# A minibinder for a putative thioesterase

A tryptophan on a β-strand, with tyrosines and phenylalanines nearby, marks this site on a putative thioesterase from Sporocytophaga. Every structure here, and every verdict on whether binding rises, falls or holds, comes from computation rather than measurement.

Target: MGHLNNSRYIDYIINAREDHLDQYYNLKLSDFIAAGYCWVVTNHEIYYIKPSLYNEKVKIQTSVIEVDNSSLLVEGLMMSEDESQFKSLLWTKYFYVNVKTGKRENHAPEQMDFFNSLKNEHLSNYKESRNRLKTILDLQKR

Starting binder: NEEEEEEEIEIEAEKMLKAMSKAEAISFALLLLTLLSSSSSGASKRAIRLAPSFIKAVIKKYNN

Co-folded model of the target and the binder:
């Protein structure tokens, strides 16, 4: 068995983000007191395109697709290291939540400005992950 | 030049931090670490440089 199983693709994408934290900032996330707000994942939409071999090096590209007053939509695209093959596509929906009340909150204006500066305008036009997938599959056939 | 651009980014990061409550700033820094720990597509060049500076400012201010 030389392939990642389906549940591990999601973990791998998320863990790549956390490995960067340790490497560049020498941070222990546990040392940050629980923030009064957090972005809570409410759903994932994942598509498995081509299997990854065990120990295959992969590249993950993260993009902000949409941001609303209280929500955030993020894409994770897993590719071969040379970016010639697409491996998986993940769309993750977050809601901004007050930890004490458990209720959704609006982003601060500065947070909204920054999310809008991170937003990938080209990807926002797909609306749905399956439309994005169709384009990716067409590119993969080349 | 690069030194002047770095100083401008640091000043902007401090302004962002000053405009937020502690809870907002810490939660935002944690999210930014998650979002930008891998390569980013479509993000502005300025946003890519600003996020690390903001995160460092939050750590400096609140991490004893």
């Amino acid at each position: 068995m030389g392939h990642l199983n389906n549940s591990r693709y999601i973990d791998y994408i998320i863990n790549a983000r956390e490995d960067h934290l340790d490497q560049y900032y020498n941070l222990k996330l546990s040392d940050f007191i629980a923030a009064g707000y957090c972005w809570v994942v409410t759903n994932h939409e994942i598509y498995y395109i081509k299997p990854s071999l065990y120990n295959e090096k992969v590249k993950i590209q993260t993009s902000v697709i949409e941001v609303d007053n209280s929500s955030l939509l993020v894409e994770g695209l897993m590719m071969s290291e040379d970016e010639s093959q697409f491996k998986s596509l993940l769309w993750t929906k977050y809601f901004y939540v007050n930890v004490k009340t458990g209720k959704r909150e609006n982003h601060a204006p500065e947070q909204m400005d920054f999310f809008n500066s991170l937003k990938n305008e080209h990807l926002s036009n797909y609306k749905e992950s399956r439309n994005r997938l169709k384009t990716i599959l067409d590119l993969q056939k080349r | 030049n690069e030194e002047e651009e770095e100083e401008e980014i640091e000043i902007e990061a401090e302004k962002m931090l000053k405009a937020m409550s502690k809870a907002e700033a810490i939660s935002f820094a944690l999210l930014l670490l998650t979002l930008l720990s891998s390569s980013s597509s479509g993000a502005s060049k300025r946003a890519i440089r600003l996020a690390p500076s903001f995160i460092k400012a939050v750590i400096k201010k609140y991490n004893n």

Mutations are always in the 64-residue binder. Each trial is compared with the parent, the best design so far, and its mutations are dropped unless it becomes the new parent.

## Trial 1

Q: With Ser41Gln, would the binder hold the target more firmly?

A: No, about as firmly, by prediction. Binder loop residue Ser41 hydrogen-bonds to target Gln61, Ser63 and Asn120, whereas glutamine only grazes Gln61 and Thr62. Those bonds seem dispensable here.

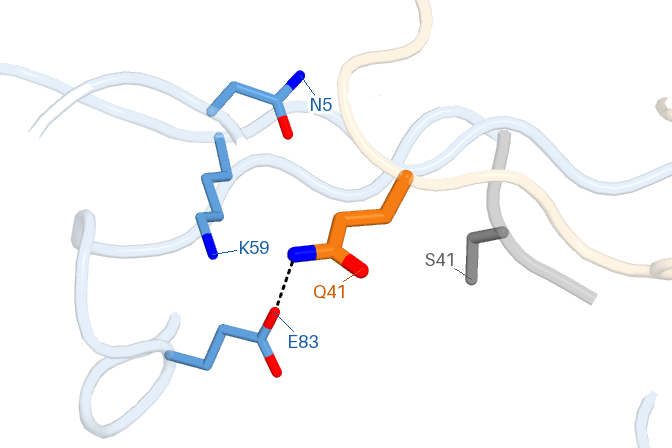
Ser41Gln, with the old side chain gray, the new one orange and target Asn5, Lys59 and Glu83 blue. In every panel, a dashed line is a polar contact in that particular model; only those that persist from model to model count as bonds in the text.

## Trial 2

Q: Summarise the binding consequence of Ser27Asn + Leu30Pro + Ala51Lys.

A: Greatly reduced predicted binding. The original residues rest on target Tyr37, Phe32 and Phe114 respectively, but the variant cannot be placed reliably. Proline disrupts helices, making it a plausible but unproven culprit.

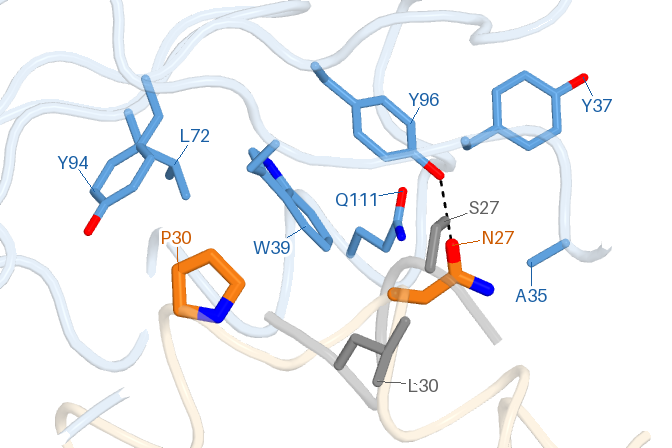
Ser27Asn and Leu30Pro near target Tyr37 and Trp39.

## Trial 3

Q: Ser40Leu would impair recognition of the target. True?

A: Not true; predicted recognition improves greatly, and this becomes the parent. Serine in this loop hardly reaches target Thr62, while leucine packs against it. Burying nonpolar surface probably outweighs the hydrogen bonds lost by binder Ser39 and Ser41.

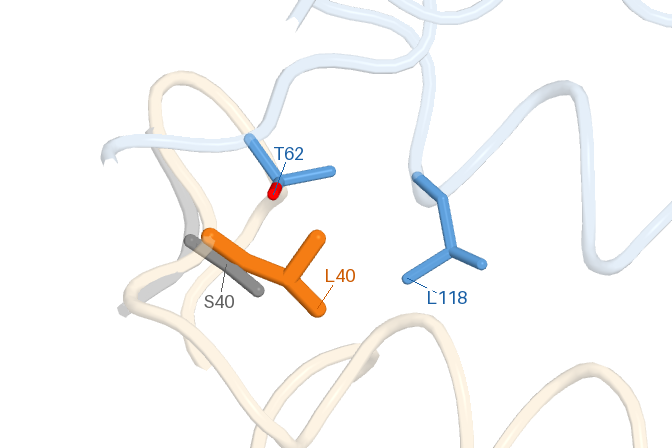
Ser40Leu with target Thr62 and Leu118.

## Trial 4

Q: Does Ala19Ile + Ile26Val + Leu40Phe gain or lose affinity?

A: It loses much predicted affinity. Ile19 still meets target Glu110, the shorter Val26 keeps target Phe32 but loses Ala35, and Phe40 touches target Thr62 and Leu118. Backbone hydrogen bonds to target Gln111 and Ser63 disappear. The ring may fit poorly, but its effect is not isolated.

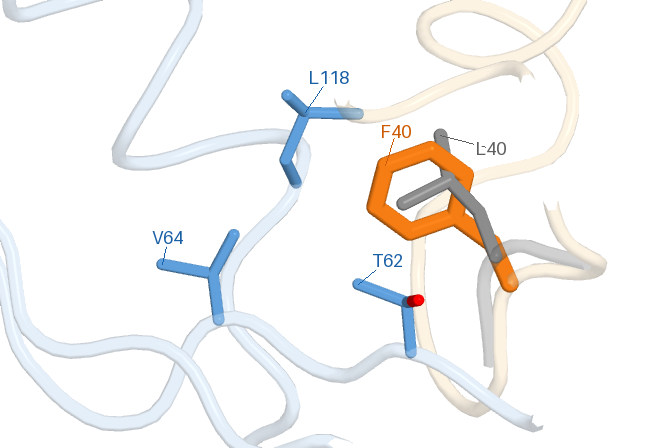
Leu40Phe with target Thr62, Val64 and Leu118.

## Trial 5

Q: What would you anticipate from Leu30Gln + Leu31Phe + Ser39Glu?

A: A predicted improvement, giving a new parent. In the second helix, Gln30 keeps target Phe32 but loses Leu29, while Phe31 adds target Tyr94 to leucine's contacts with Trp39, Leu72 and Phe115. In the loop, Glu39 forms a salt bridge with target Lys59, despite like-charged Glu83 nearby. Aromatic packing and charge pairing may both help.

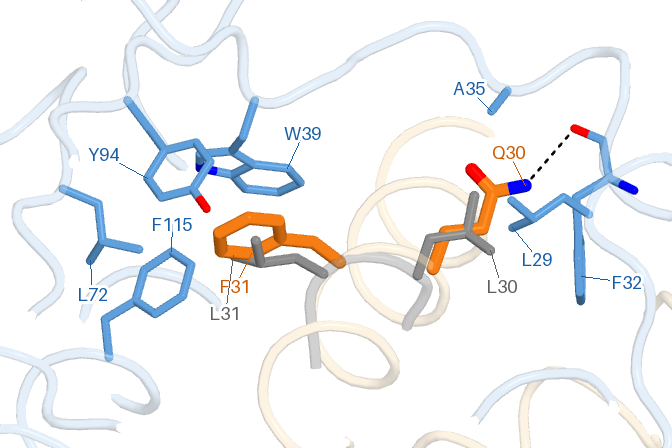
Leu31Phe and Leu30Gln with target Phe32, Trp39 and Tyr94.

## Trial 6

Q: Would Thr34Trp + Ala43Val + Ile59Val tighten the binder's hold?

A: No, the predicted hold is weaker. Trp34 packs on target Arg17, Leu21 and Tyr94, where threonine made little contact, and the valines retain target Leu118 and Leu27. Binder Ser41 and Ala47 lose contacts, so the added bulk may unsettle the loop.

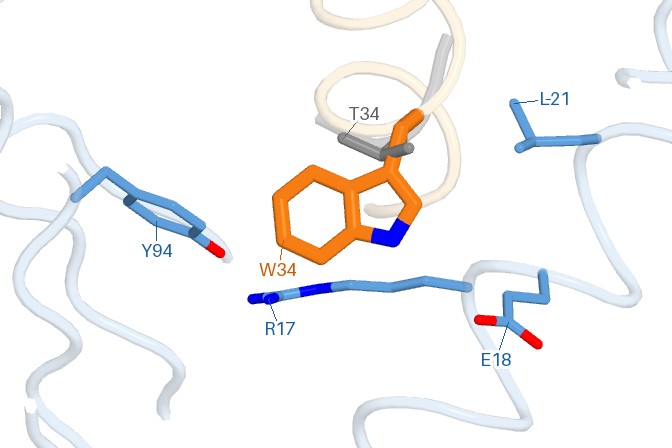
Thr34Trp with target Arg17, Leu21 and Tyr94.

## Trial 7

Q: Summarise what Glu24Gln does to binding.

A: Predicted binding is essentially unaltered. The similarly shaped glutamine still lies against target Tyr37, though the backbone hydrogen bond to target Gln111 goes. This helix position apparently needs no charge.

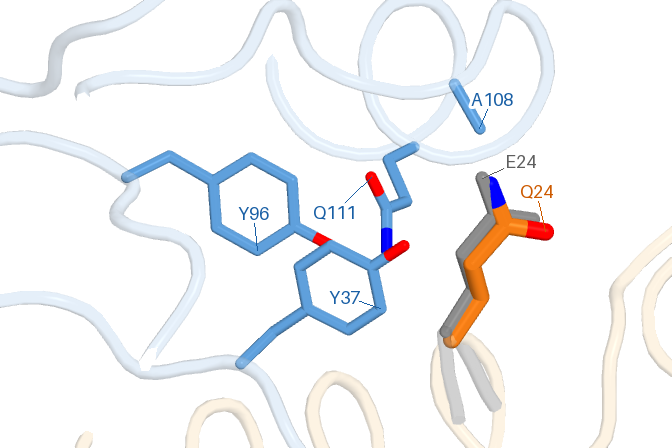
Glu24Gln with target Tyr37 and Gln111.

## Trial 8

Q: Gln30Met + Phe31Gly + Gly42Phe would impair recognition. True?

A: True; predicted recognition falls sharply. Met30 keeps target Phe32 and Phe42 packs on target Asn120, but Gly31 leaves only a faint contact with target Trp39. Emptying the aromatic pocket, with a residue that also destabilises helices, is the likeliest cause.

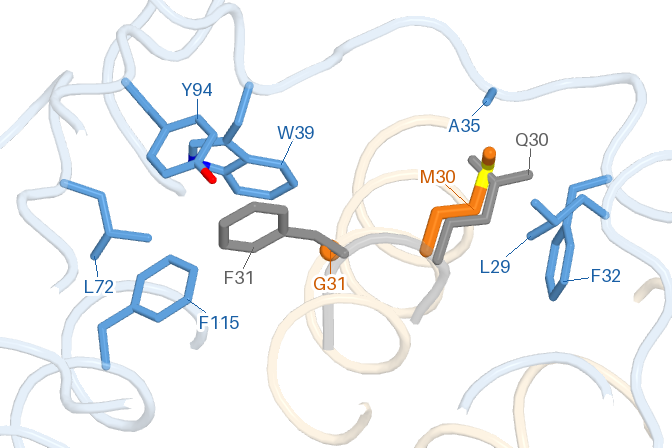
Gln30Met and Phe31Gly with target Phe32, Trp39 and Phe115.

## Trial 9

Q: Does Leu50Phe gain or lose affinity?

A: It loses predicted affinity. Both side chains reach target Phe114 from the third helix, but with the ring present, binder Met16 leaves Phe114 and binder Met20 leaves target Glu110. The larger residue may crowd its neighbours.

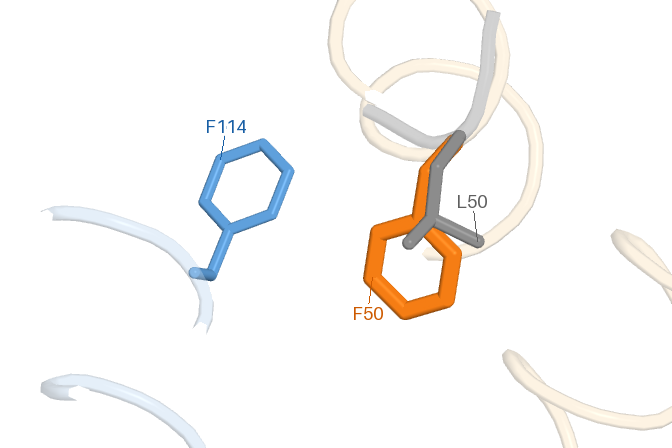
Leu50Phe with target Phe114.

## Trial 10

Q: What would you expect from Phe31Leu + Thr34Ile + Gly42Glu?

A: A predicted decline. Leu31 keeps target Trp39 and Phe115 but loses Leu72 and Tyr94. Ile34 and Glu42 replace marginal contacts with nothing lasting. An underfilled pocket is a reasonable inference, though three positions change.

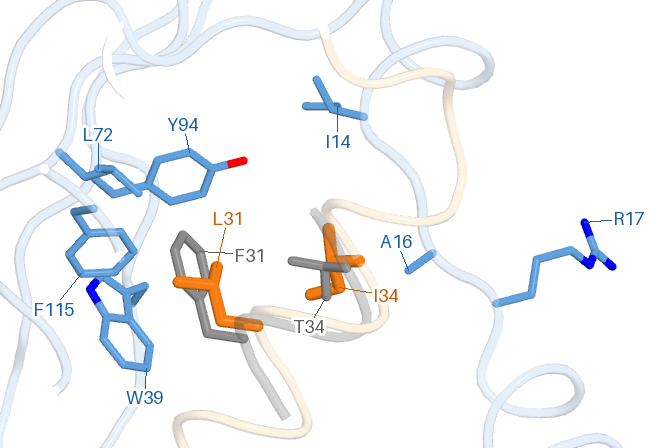
Phe31Leu and Thr34Ile with target Arg17, Trp39 and Tyr94.

## Trial 11

Q: With Ala23Leu + Ser27Asn + Leu35Lys, would the binder hold more firmly?

A: No, far less firmly, by prediction. Leu23 shifts from target Tyr37 to Gly36, and Asn27 adds a hydrogen bond to the backbone of target Ala35. Lys35 trades target Val74 for Ile14, Asn15 and a salt bridge with Glu18. The new polar bonds may not repay disturbed nonpolar packing.

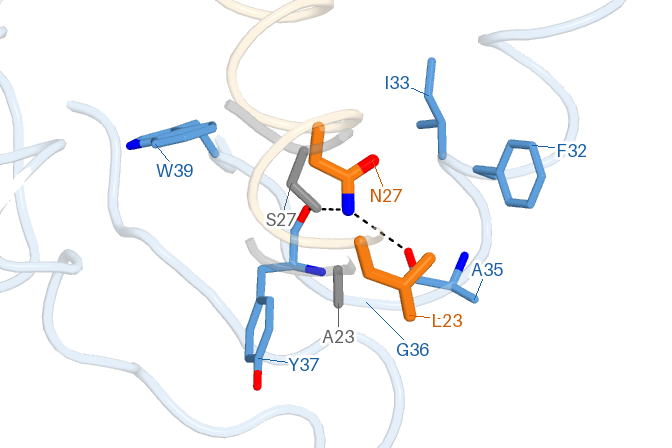
Ser27Asn and Ala23Leu with target Ala35, Gly36 and Tyr37.

## Trial 12

Q: Summarise the effect of Thr34Met + Ser41Gln + Ala47Lys.

A: Enhanced predicted binding, and a new parent. Met34 packs on target Arg17, which threonine only brushed. Gln41 adds packing on target Thr62 but loses backbone bonds to Ser63 and Asn120, while Lys47 keeps target Ser117 and loses Leu118. Ser41Gln alone was neutral earlier, so the gain may depend on the other mutations or the remodelled loop.

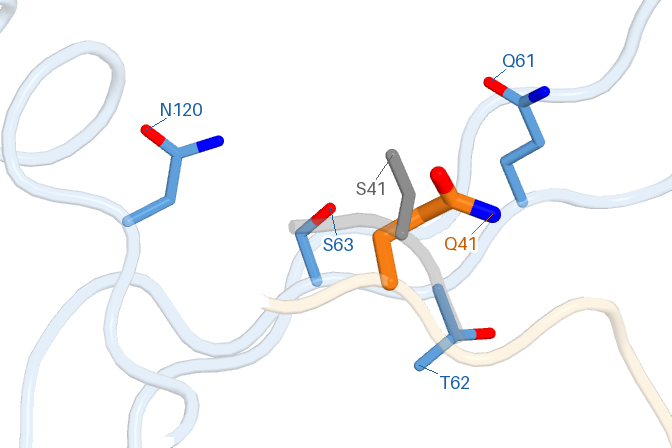
Ser41Gln with target Gln61 and Thr62.

## Trial 13

Q: Ala19Gly + Leu40Ser + Gln41Ser would impair recognition. True?

A: True, according to the prediction. All three smaller residues slacken their contacts: Gly19 with target Glu110, Ser40 with Thr62 and Leu118, and Ser41 with Gln61 and Thr62. The salt bridge to target Lys59 also breaks, suggesting a less well seated loop.

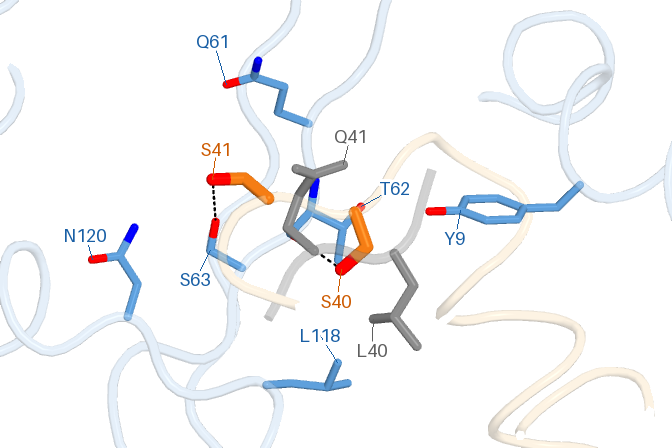
Gln41Ser and Leu40Ser with target Gln61, Thr62 and Leu118.

## Trial 14

Q: Does Glu24Asp + Phe28Tyr + Leu32Phe gain or lose affinity?

A: It loses predicted affinity heavily, and no trustworthy pose emerges. In the parent, Glu24 rests on target Tyr37, Leu32 on Phe114, and Phe28 among target Trp39, Gln111, Phe114 and Phe115. An added hydroxyl or extra bulk may not fit, but the cause is unresolved.

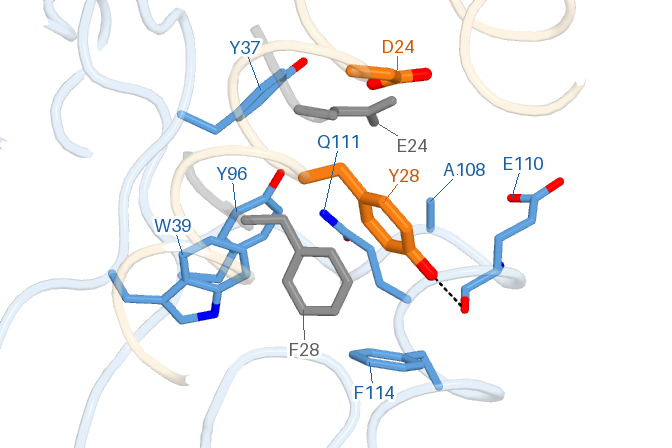
Phe28Tyr and Glu24Asp near target Tyr37, Trp39 and Phe114.

## Trial 15

Q: What would you anticipate from Phe31Met?

A: A large predicted decline. Methionine touches the same target residues, Trp39, Leu72, Tyr94 and Phe115, so its partners do not explain the loss. A rigid, flat ring probably fits this pocket better than a flexible chain.

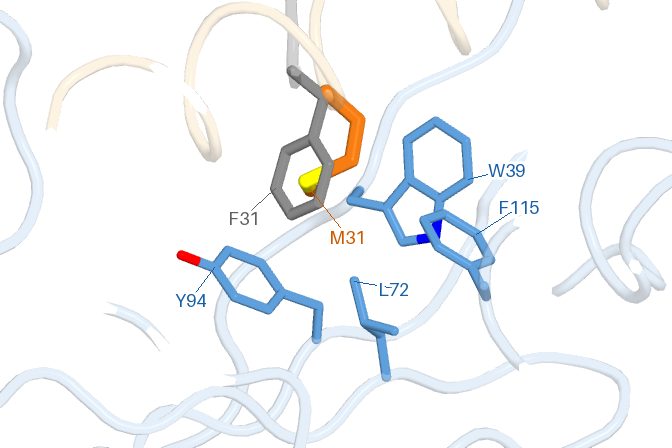
Phe31Met with target Trp39, Leu72, Tyr94 and Phe115.

## Trial 16

Q: Would Gln41His give a firmer hold?

A: No, the predicted hold weakens. Histidine keeps the packing on target Gln61 and the backbone bond with Thr62, but stops packing on Thr62. Its ring may suit this strand less well than glutamine's flexible chain does.

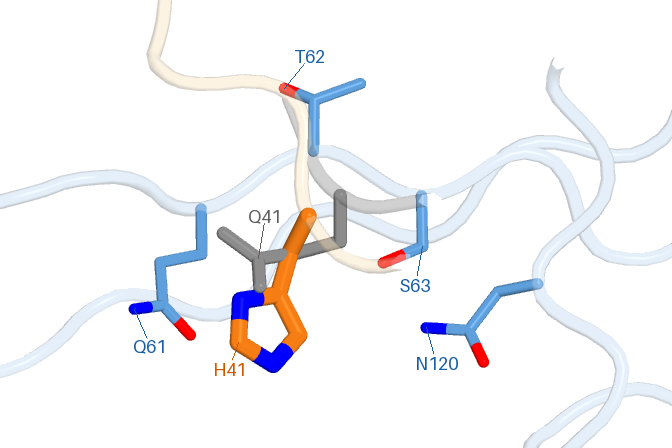
Gln41His with target Gln61 and Thr62.

## Trial 17

Q: Summarise the consequence of Leu32Ile + Leu40Ala + Leu50Met.

A: Reduced predicted binding. Ile32 keeps target Phe114 and Met50 packs on it more than leucine did, but Ala40 loses target Leu118 and scarcely meets Thr62. Shrinking residue 40 is the likeliest cost, consistent with trial 3.

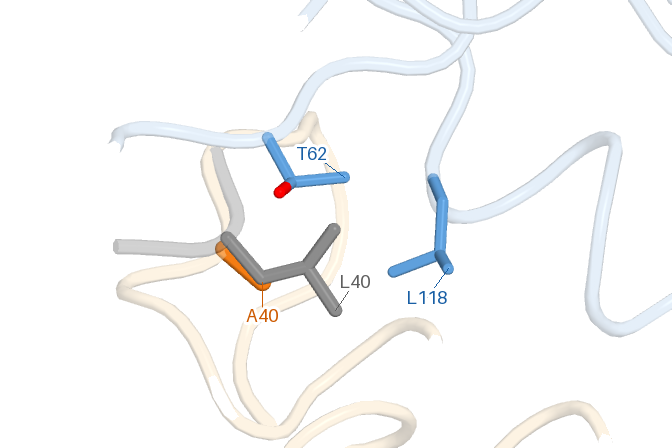
Leu40Ala with target Thr62 and Leu118.

## Trial 18

Q: Glu24Gln + Phe28Met + Phe31Met would impair recognition. True?

A: True; predicted recognition declines. Gln24 and Met31 keep their predecessors' partners, while Met28 loses target Trp39 and Phe115. Losing both rings probably matters, though the contacts do not explain why the drop is milder than with Phe31Met alone.

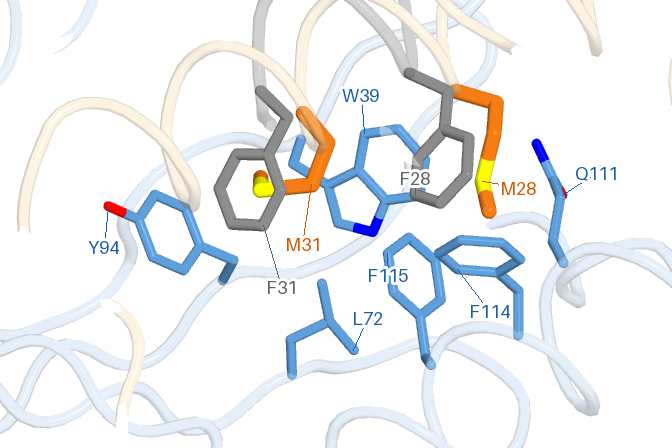
Phe31Met and Phe28Met with target Trp39, Phe114 and Phe115.

## The best design

The trial 12 design is best overall, with a confidently modelled interface and far stronger predicted binding than the start. It carries Leu30Gln + Leu31Phe + Thr34Met + Ser39Glu + Ser40Leu + Ser41Gln + Ala47Lys.

Final binder: NEEEEEEEIEIEAEKMLKAMSKAEAISFAQFLLMLLSSELQGASKRKIRLAPSFIKAVIKKYNN

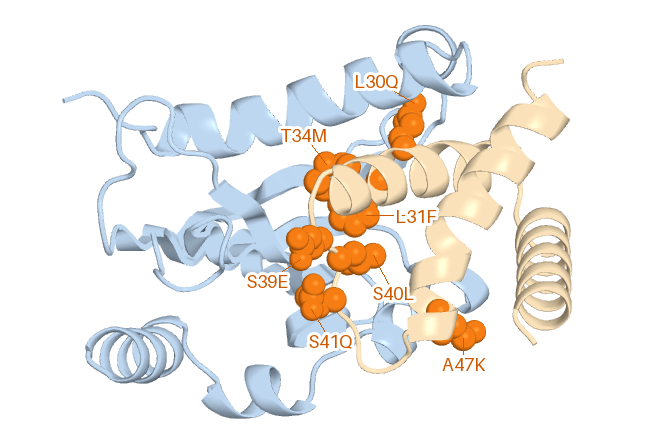
The final complex, with the target pale blue, the binder pale orange and side chains that differ from the start as orange spheres.

## What the target wants

The predictions favor a second helix that presents phenylalanines at binder positions 28 and 31 to the aromatic patch around target Trp39, Tyr94, Phe114 and Phe115. Position 31 has the firmer evidence, since 28 never changes alone. In the loop, they favor leucine at 40, against target Thr62 and Leu118. Glu39 beside target Lys59, Met34 on target Arg17 and Gln41 along the strand also fit, although their gains come only in combinations. Binder position 24 accepts glutamate or glutamine.

The predictions disfavor methionine at 31, serine at 40, histidine at 41 and phenylalanine at 50. More tentatively, they argue against shrinking residue 31, putting proline in the second helix, or enlarging the small binder residues 23 and 27 against target Tyr37.